# Designing a minibinder for ribosomal protein uL24

The target is large ribosomal subunit protein uL24 from Cystobacterineae, or possibly one domain of it.

Target sequence: MQKLKVGDTVQVQAGAEASEKTPATKRGKVLKIDRESGRVTVEGLRLVKRHLRKTPQNPEGGIVEKPGTIALASLQVVCAKCDKATRVGIKTEGEKHQRFCKKCKALID

Starting binder: PYDPDVMSEREFRDMMPALVDRMINEIVEALENGESEDEVEDIIEDYYELFTLVARVYRRSLQQ

A model of the two together, with the target as the first chain:
């Protein structure tokens, strides 16, 4: 849980449901994390704009189902040094907990 | 106490396979890069946390 922090840049990993081929370009900054619900608010990113089920009666209903929140399980942190979505490791020195990129090993902070 | 983000059965059934697929892809990449079995175990541990989170959220939805 401490691997994701407010202010991190994250990338959405749910591209298989996109109607087009998904380049991994859906990124944004974390604004709020709700650990109890497993939902994250990401600046400028709304995954629901292309939701699969639109009904004729409510063509806009599925689009705005959960505006501004994304499942935490669908996100990965983007490392600024290697510019890739990555898993984050924790390095503890005394009372300091430092995060690092598992791909390039750079500290994330 | 109220949780406005209720996970439906449909959402759960969609999300779990997607997580498994992501885990498999990361394991395949690690093996292709020559990473040790320790890295594979670390991947599995990280995804275990995600699986249990998703299951916990869904369990809460069933009790409403």
């Amino acid at each position: 849980m401490q691997k994701l922090k407010v202010g991190d840049t994250v990338q959405v990993q749910a591209g298989a449901e996109a109607s087009e081929k998904t380049p991994a370009t859906k990124r944004g900054k974390v604004l709020k994390i709700d650990r109890e619900s497993g939902r994250v608010t990401v600046e400028g990113l709304r995954l629901v704009k292309r939701h699969l089920r639109k009904t004729p009666q409510n063509p806009e209903g599925g689009i705005v189902e959960k505006p501004g929140t994304i499942a935490l399980a669908s996100l990965q942190v983007v490392c600024a040094k290697c510019d890739k979505a990555t898993r984050v490791g924790i390095k503890t020195e005394g009372e300091k907990h430092q995060r690092f990129c598992k791909k390039c090993k750079a500290l994330i902070d | 106490p109220y949780d406005p983000d209720v996970m439906s059965e449909r959402e759960f059934r969609d999300m779990m396979p997607a997580l498994v697929d992501r885990m498999i892809n990361e394991i395949v990449e690690a093996l292709e890069n020559g990473e040790s079995e320790d890295e594979v175990e670390d991947i599995i541990e990280d995804y275990y946390e995600l699986f249990t989170l998703v299951a916990r959220v869904y369990r809460r939805s069933l009790q409403q």

All structures and binding changes here are computed rather than measured, reflecting how a structure prediction model rates each variant's interface.

## 1. R22->S and L50->W

Binder R22, in helix 1, lies against target Q13 and hydrogen-bonds to the target's A73 backbone, while binder L50, in helix 2, rests on that alanine. Replacing both is predicted to be very harmful, so the start remains the parent sequence. The candidate cannot be placed reliably on the target. Serine may be too short for the hydrogen bond, or tryptophan too bulky.

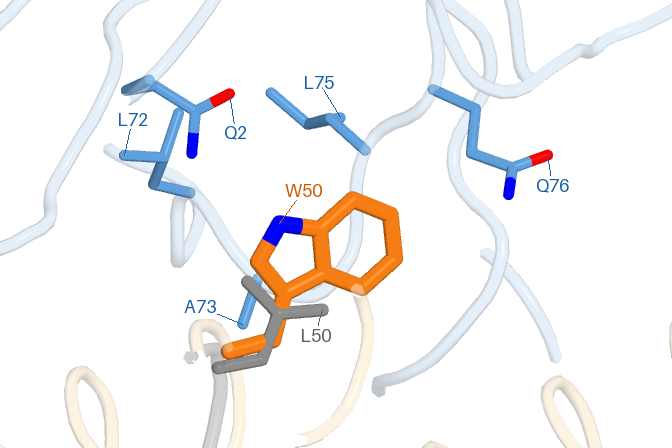
Binder L50->W near target L72, A73 and Q76, with the old side chain gray, the new one orange and target residues blue. Throughout, dashed lines are the polar contacts of just the one model drawn; the text follows the consensus of the predictions, so the two can differ.

## 2. Y2->P and A18->N

Neither Y2, in the binder's opening loop, nor A18, in helix 1, has a lasting target contact. The pair is computed to be favorable and joins the parent sequence. Binder N18 hydrogen-bonds to the target's Q13 backbone and meets target A14, and binder D5 gains a hydrogen bond to target T69. The new amide is a plausible cause, although proline may contribute.

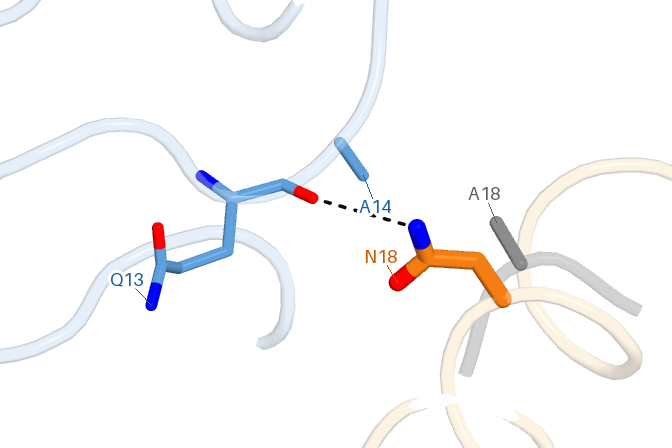
Binder A18->N beside target Q13 and A14.

## 3. P1->N and M15->L

The binder's terminal P1 has no steady partner, while M15 in helix 1 sits against target A14 and S74. These replacements are predicted to be helpful, and both are kept. Binder N1 stays free, and L15 only grazes target A14, A71, A73 and S74. Leucine may fit these small residues better, but the contacts do not explain the gain.

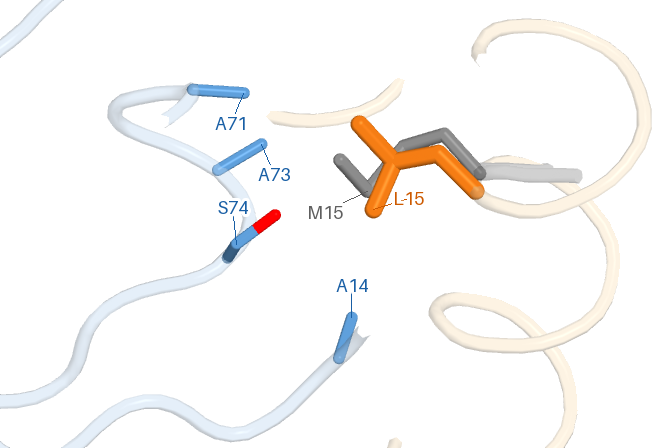
Binder M15->L among target A14, A71, A73 and S74.

## 4. E26->L and E49->I

Binder E26, in helix 1, forms a salt bridge with target R87, and E49, in helix 2, brushes target M1. The candidate is computed to be strongly unfavorable and is dropped. Both new side chains pack against the same partners, but the bridge disappears, as does binder N18's hydrogen bond. Nonpolar contact is probably a poor substitute for charge pairing here.

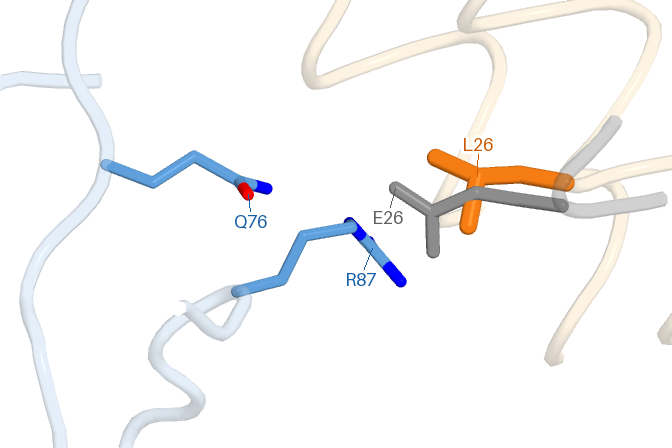
Binder E26->L near target Q76 and R87.

## 5. D3->Q and L15->W

The binder's loop residue D3 pairs with target R50, and L15 lightly touches the patch around target A73. Predicted to be very harmful, the combination is discarded. Binder Q3 loses the salt bridge. W15 presses on target A71, A73 and S74, but binder E11 and N18 lose their contacts, suggesting that the large ring displaces helix 1.

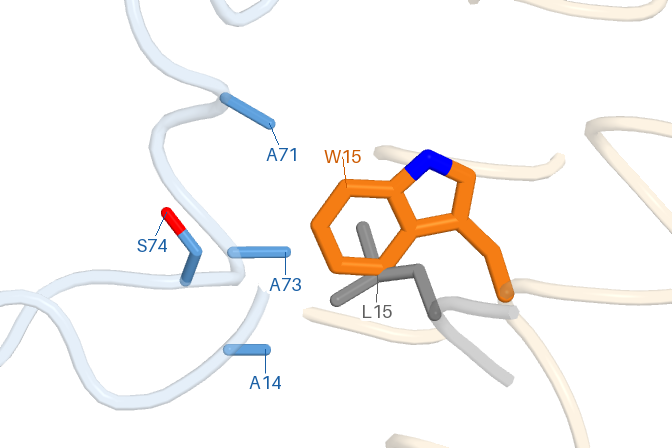
Binder L15->W with target A14, A71, A73 and S74.

## 6. E11->D and I43->M

In helix 1, binder E11 bridges to target R39; in helix 2, I43 leans on target R87. The result is computed to be strongly unfavorable, and the parent sequence stands. Methionine preserves the packing, but aspartate loses the bridge. Its shorter reach may be responsible, though a cost from methionine cannot be excluded.

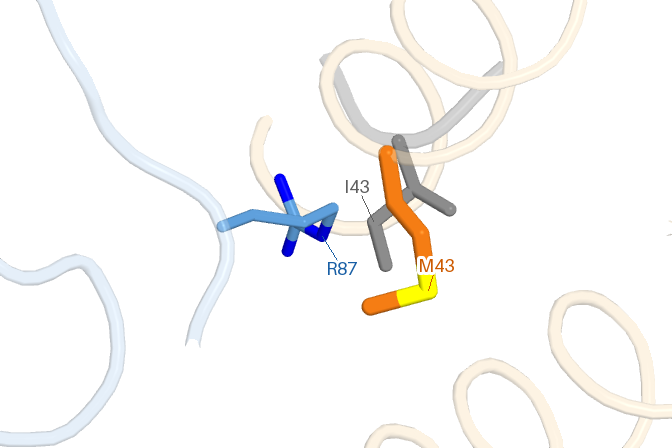
Binder I43->M beside target R87.

## 7. E11->G and L50->F

Binder E11 pairs with target R39, while binder L50 contacts target M1 and A73. This candidate is predicted to be harmful and is set aside. Phenylalanine adds contact with target L72, but glycine gives up the salt bridge and may loosen helix 1. Either the glycine or the larger ring could account for the decline.

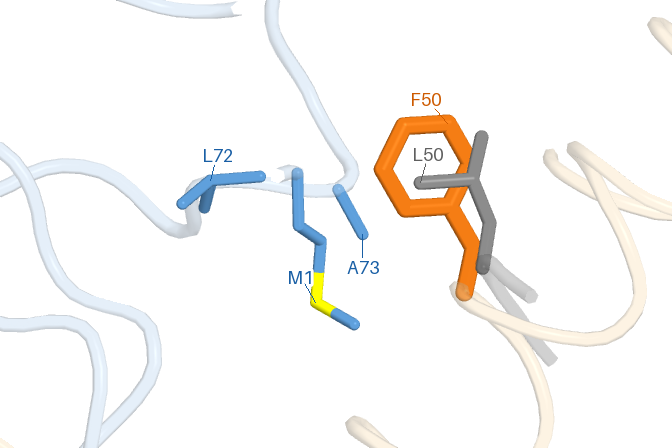
Binder L50->F near target M1, L72 and A73.

## 8. R22->Q and E26->Y

Binder R22 holds target Q13 and the A73 backbone, and binder E26 pairs with target R87. The replacements are computed to be unfavorable, so neither is retained. Tyrosine hydrogen-bonds to target Q76 and still lies against R87, while glutamine only skims target Q13 and Q76. The new bond apparently cannot repay the lost backbone bond and salt bridge.

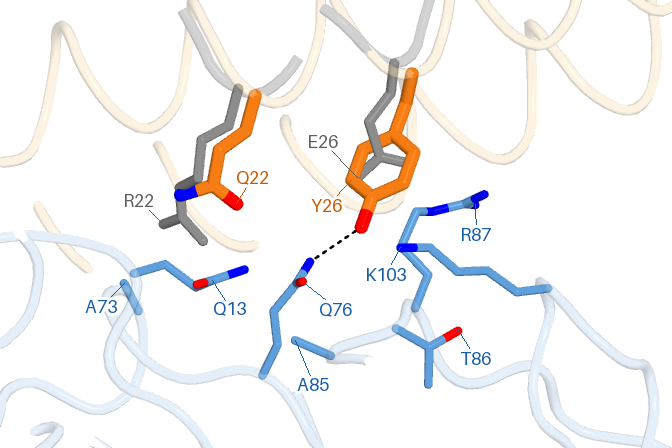
Binder R22->Q and E26->Y near target Q13, A73, Q76 and R87.

## 9. D5->Y and V6->I

In the binder's loop, D5 hydrogen-bonds to target T69 and V6 grazes target R39. The change is predicted to be harmless but no improvement, leaving the parent sequence in place. Tyrosine packs against target R39 and hydrogen-bonds to it, while isoleucine finds no partner. One loop contact seems to substitute for another.

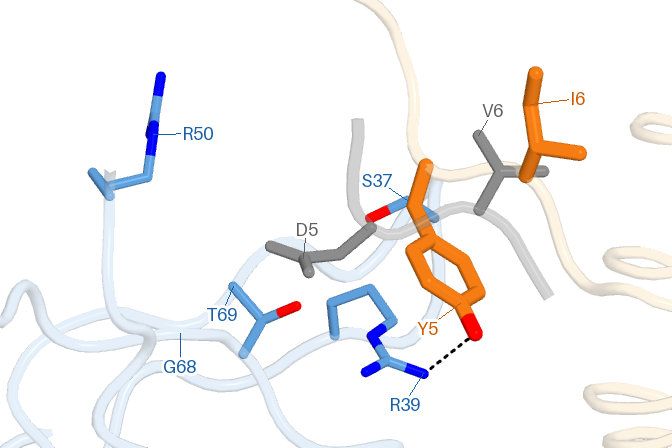
Binder D5->Y and V6->I near target S37, R39 and T69.

## 10. P17->A and D21->R

Binder P17 and D21 sit in helix 1 without steady target contacts. Together the replacements are computed to be favorable and are carried forward. Neither new residue engages the target, but binder L15 settles on target A71 and binder D42 bridges to target R87, although binder D5 approaches the like-charged target D34. The benefit is probably indirect, perhaps a more regular helix without proline.

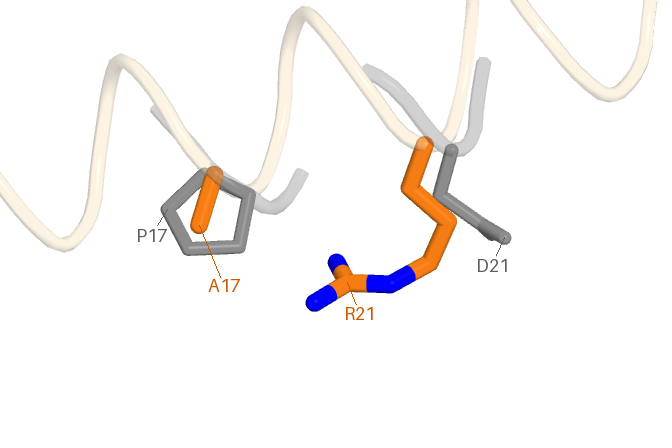
Binder P17->A and D21->R, with no target residue near enough to draw.

## 11. L15->V and L50->F

Both binder leucines rest on target A73, and L15 also meets target A71. Exchanging them is predicted to be harmful, so they stay. Valine makes only glancing contact, while phenylalanine reaches target L72 and binder L53 loses it. Valine may be too short, and the ring may crowd its neighbor.

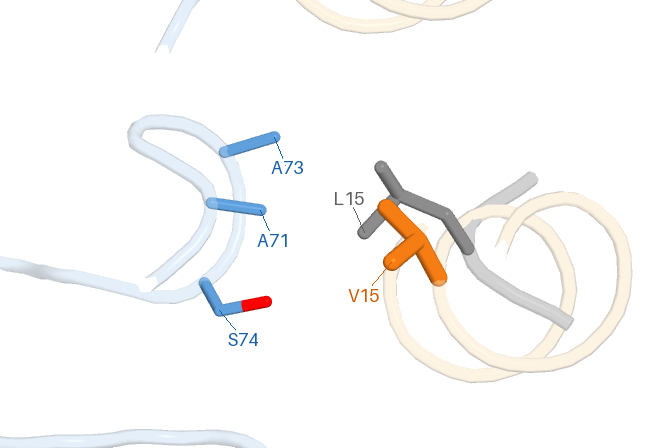
Binder L15->V facing target A71, A73 and S74.

## 12. F51->M and R59->Y

Neither F51 nor R59, both in binder helix 2, consistently meets the target. The effect is computed to be neutral, and the parent sequence is unchanged. The new side chains also make no steady contact, which probably explains the tolerance.

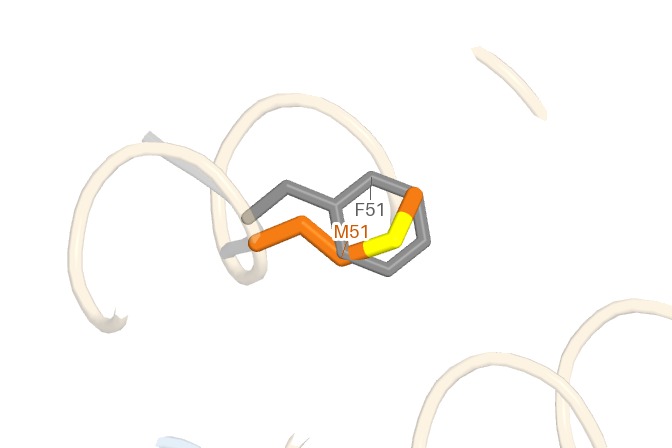
Binder F51->M, with no target residue within drawing range.

## 13. D3->P and E41->I

In the current parent sequence, loop residue D3 and helix 2 residue E41 lack steady target partners. Their replacement is predicted to be harmless, though it is not adopted. Proline and isoleucine likewise stay off the target, suggesting that these two acids are dispensable here.

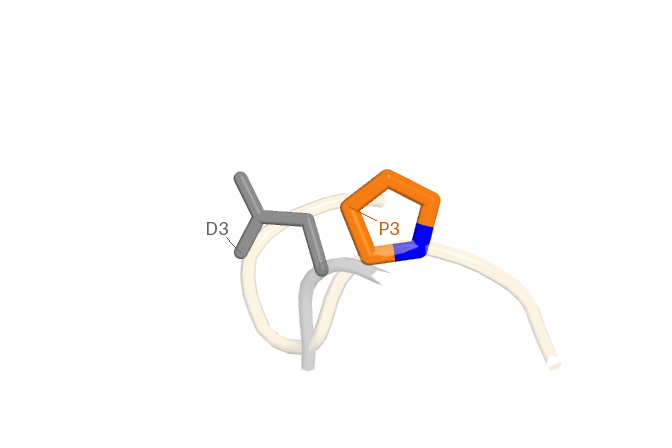
Binder D3->P, with no target residue close enough to show.

## 14. N1->D and D46->S

Binder N1 is free, whereas D46 in helix 2 forms salt bridges with target K3, R87 and K102. This pair is computed to be unfavorable and is rejected. Binder D1 gains a bridge to target R50, but serine merely brushes target R87. A bridge from a flexible terminus probably cannot replace an acid within that basic cluster.

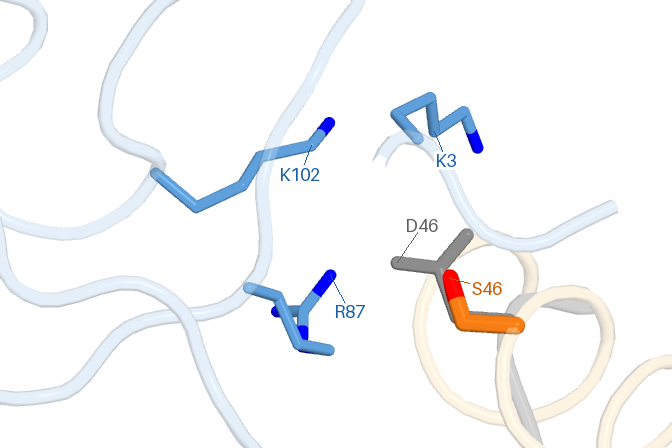
Binder D46->S among target K3, R87 and K102.

## 15. N1->Q and D5->Y

Binder N1 has no partner, and binder D5 now touches target S37, close to the acidic target D34. The candidate is computed to be neutral and is not kept. Glutamine stays free, while tyrosine again packs and hydrogen-bonds with target R39. Removing the like-charge pairing brings no evident gain, so this loop position seems to matter little.

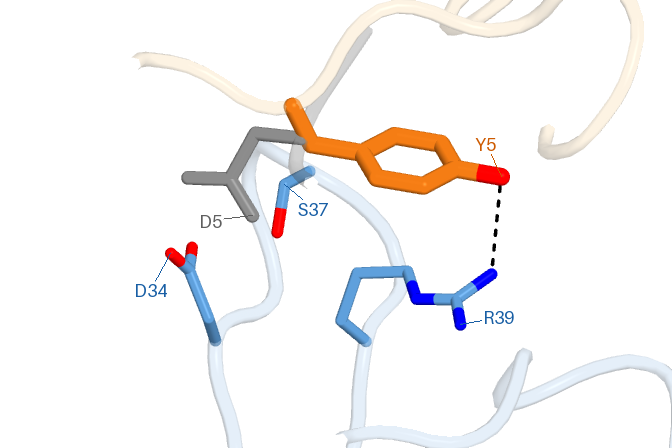
Binder D5->Y near target D34, S37 and R39.

## 16. D5->Y and Y47->I

Binder D5 lies by target D34 and S37, while Y47 in helix 2 grazes target Q76 and R87. The combination is predicted to be harmful and is dropped. Binder Y5 engages target R39 as before, I47 loses touch, and target K102 trades its bridge with binder D46 for one with binder E39. Because D5->Y is tolerated in candidates 9 and 15, Y47->I is the likelier cause.

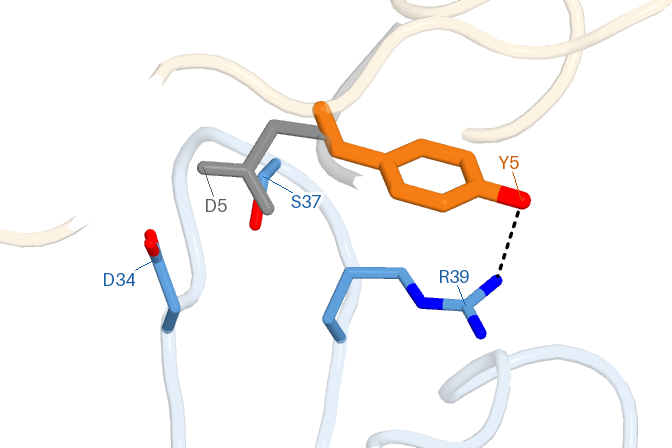
Binder D5->Y alongside target D34, S37 and R39.

## What the predictions favor

The best design is candidate 10, which carries P1->N, Y2->P, M15->L, P17->A, A18->N and D21->R. Its modelled interface is confident, and its predicted binding is far better than that of the start.

Final binder: NPDPDVMSEREFRDLMANLVRRMINEIVEALENGESEDEVEDIIEDYYELFTLVARVYRRSLQQ

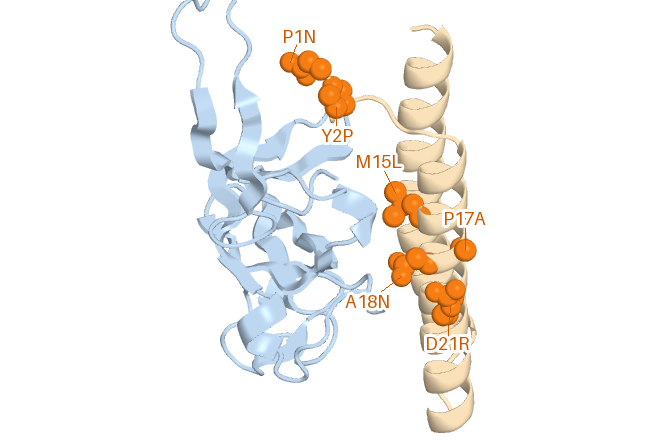
The final complex, with the target pale blue, the binder pale orange and side chains that differ from the start as orange spheres.

Every candidate changes two residues, so preferences at single positions are inferences. The predictions favor acids facing the target's basic residues: binder E26, E39, D42 and D46 around target R87, with D46 also reaching target K3 and K102, and a glutamate at binder position 11 for target R39. Binder I43 and Y47 appear worth keeping near target R87.

Over target A71, L72 and A73, they favor medium-sized nonpolar side chains, supplied by binder L15, L19, L50 and L53, with binder R22 hydrogen-bonding to the target backbone. Asparagine at binder position 18 and the removal of proline at 17 each accompany a gain, while positions 3, 5, 41, 51 and 59 tolerate some change.

The changes to avoid in the binder, by these predictions, are shortening or neutralizing the acids at 11, 26 and 46, giving up R22, putting aromatic rings at 15 or 50, and shrinking L15 to valine.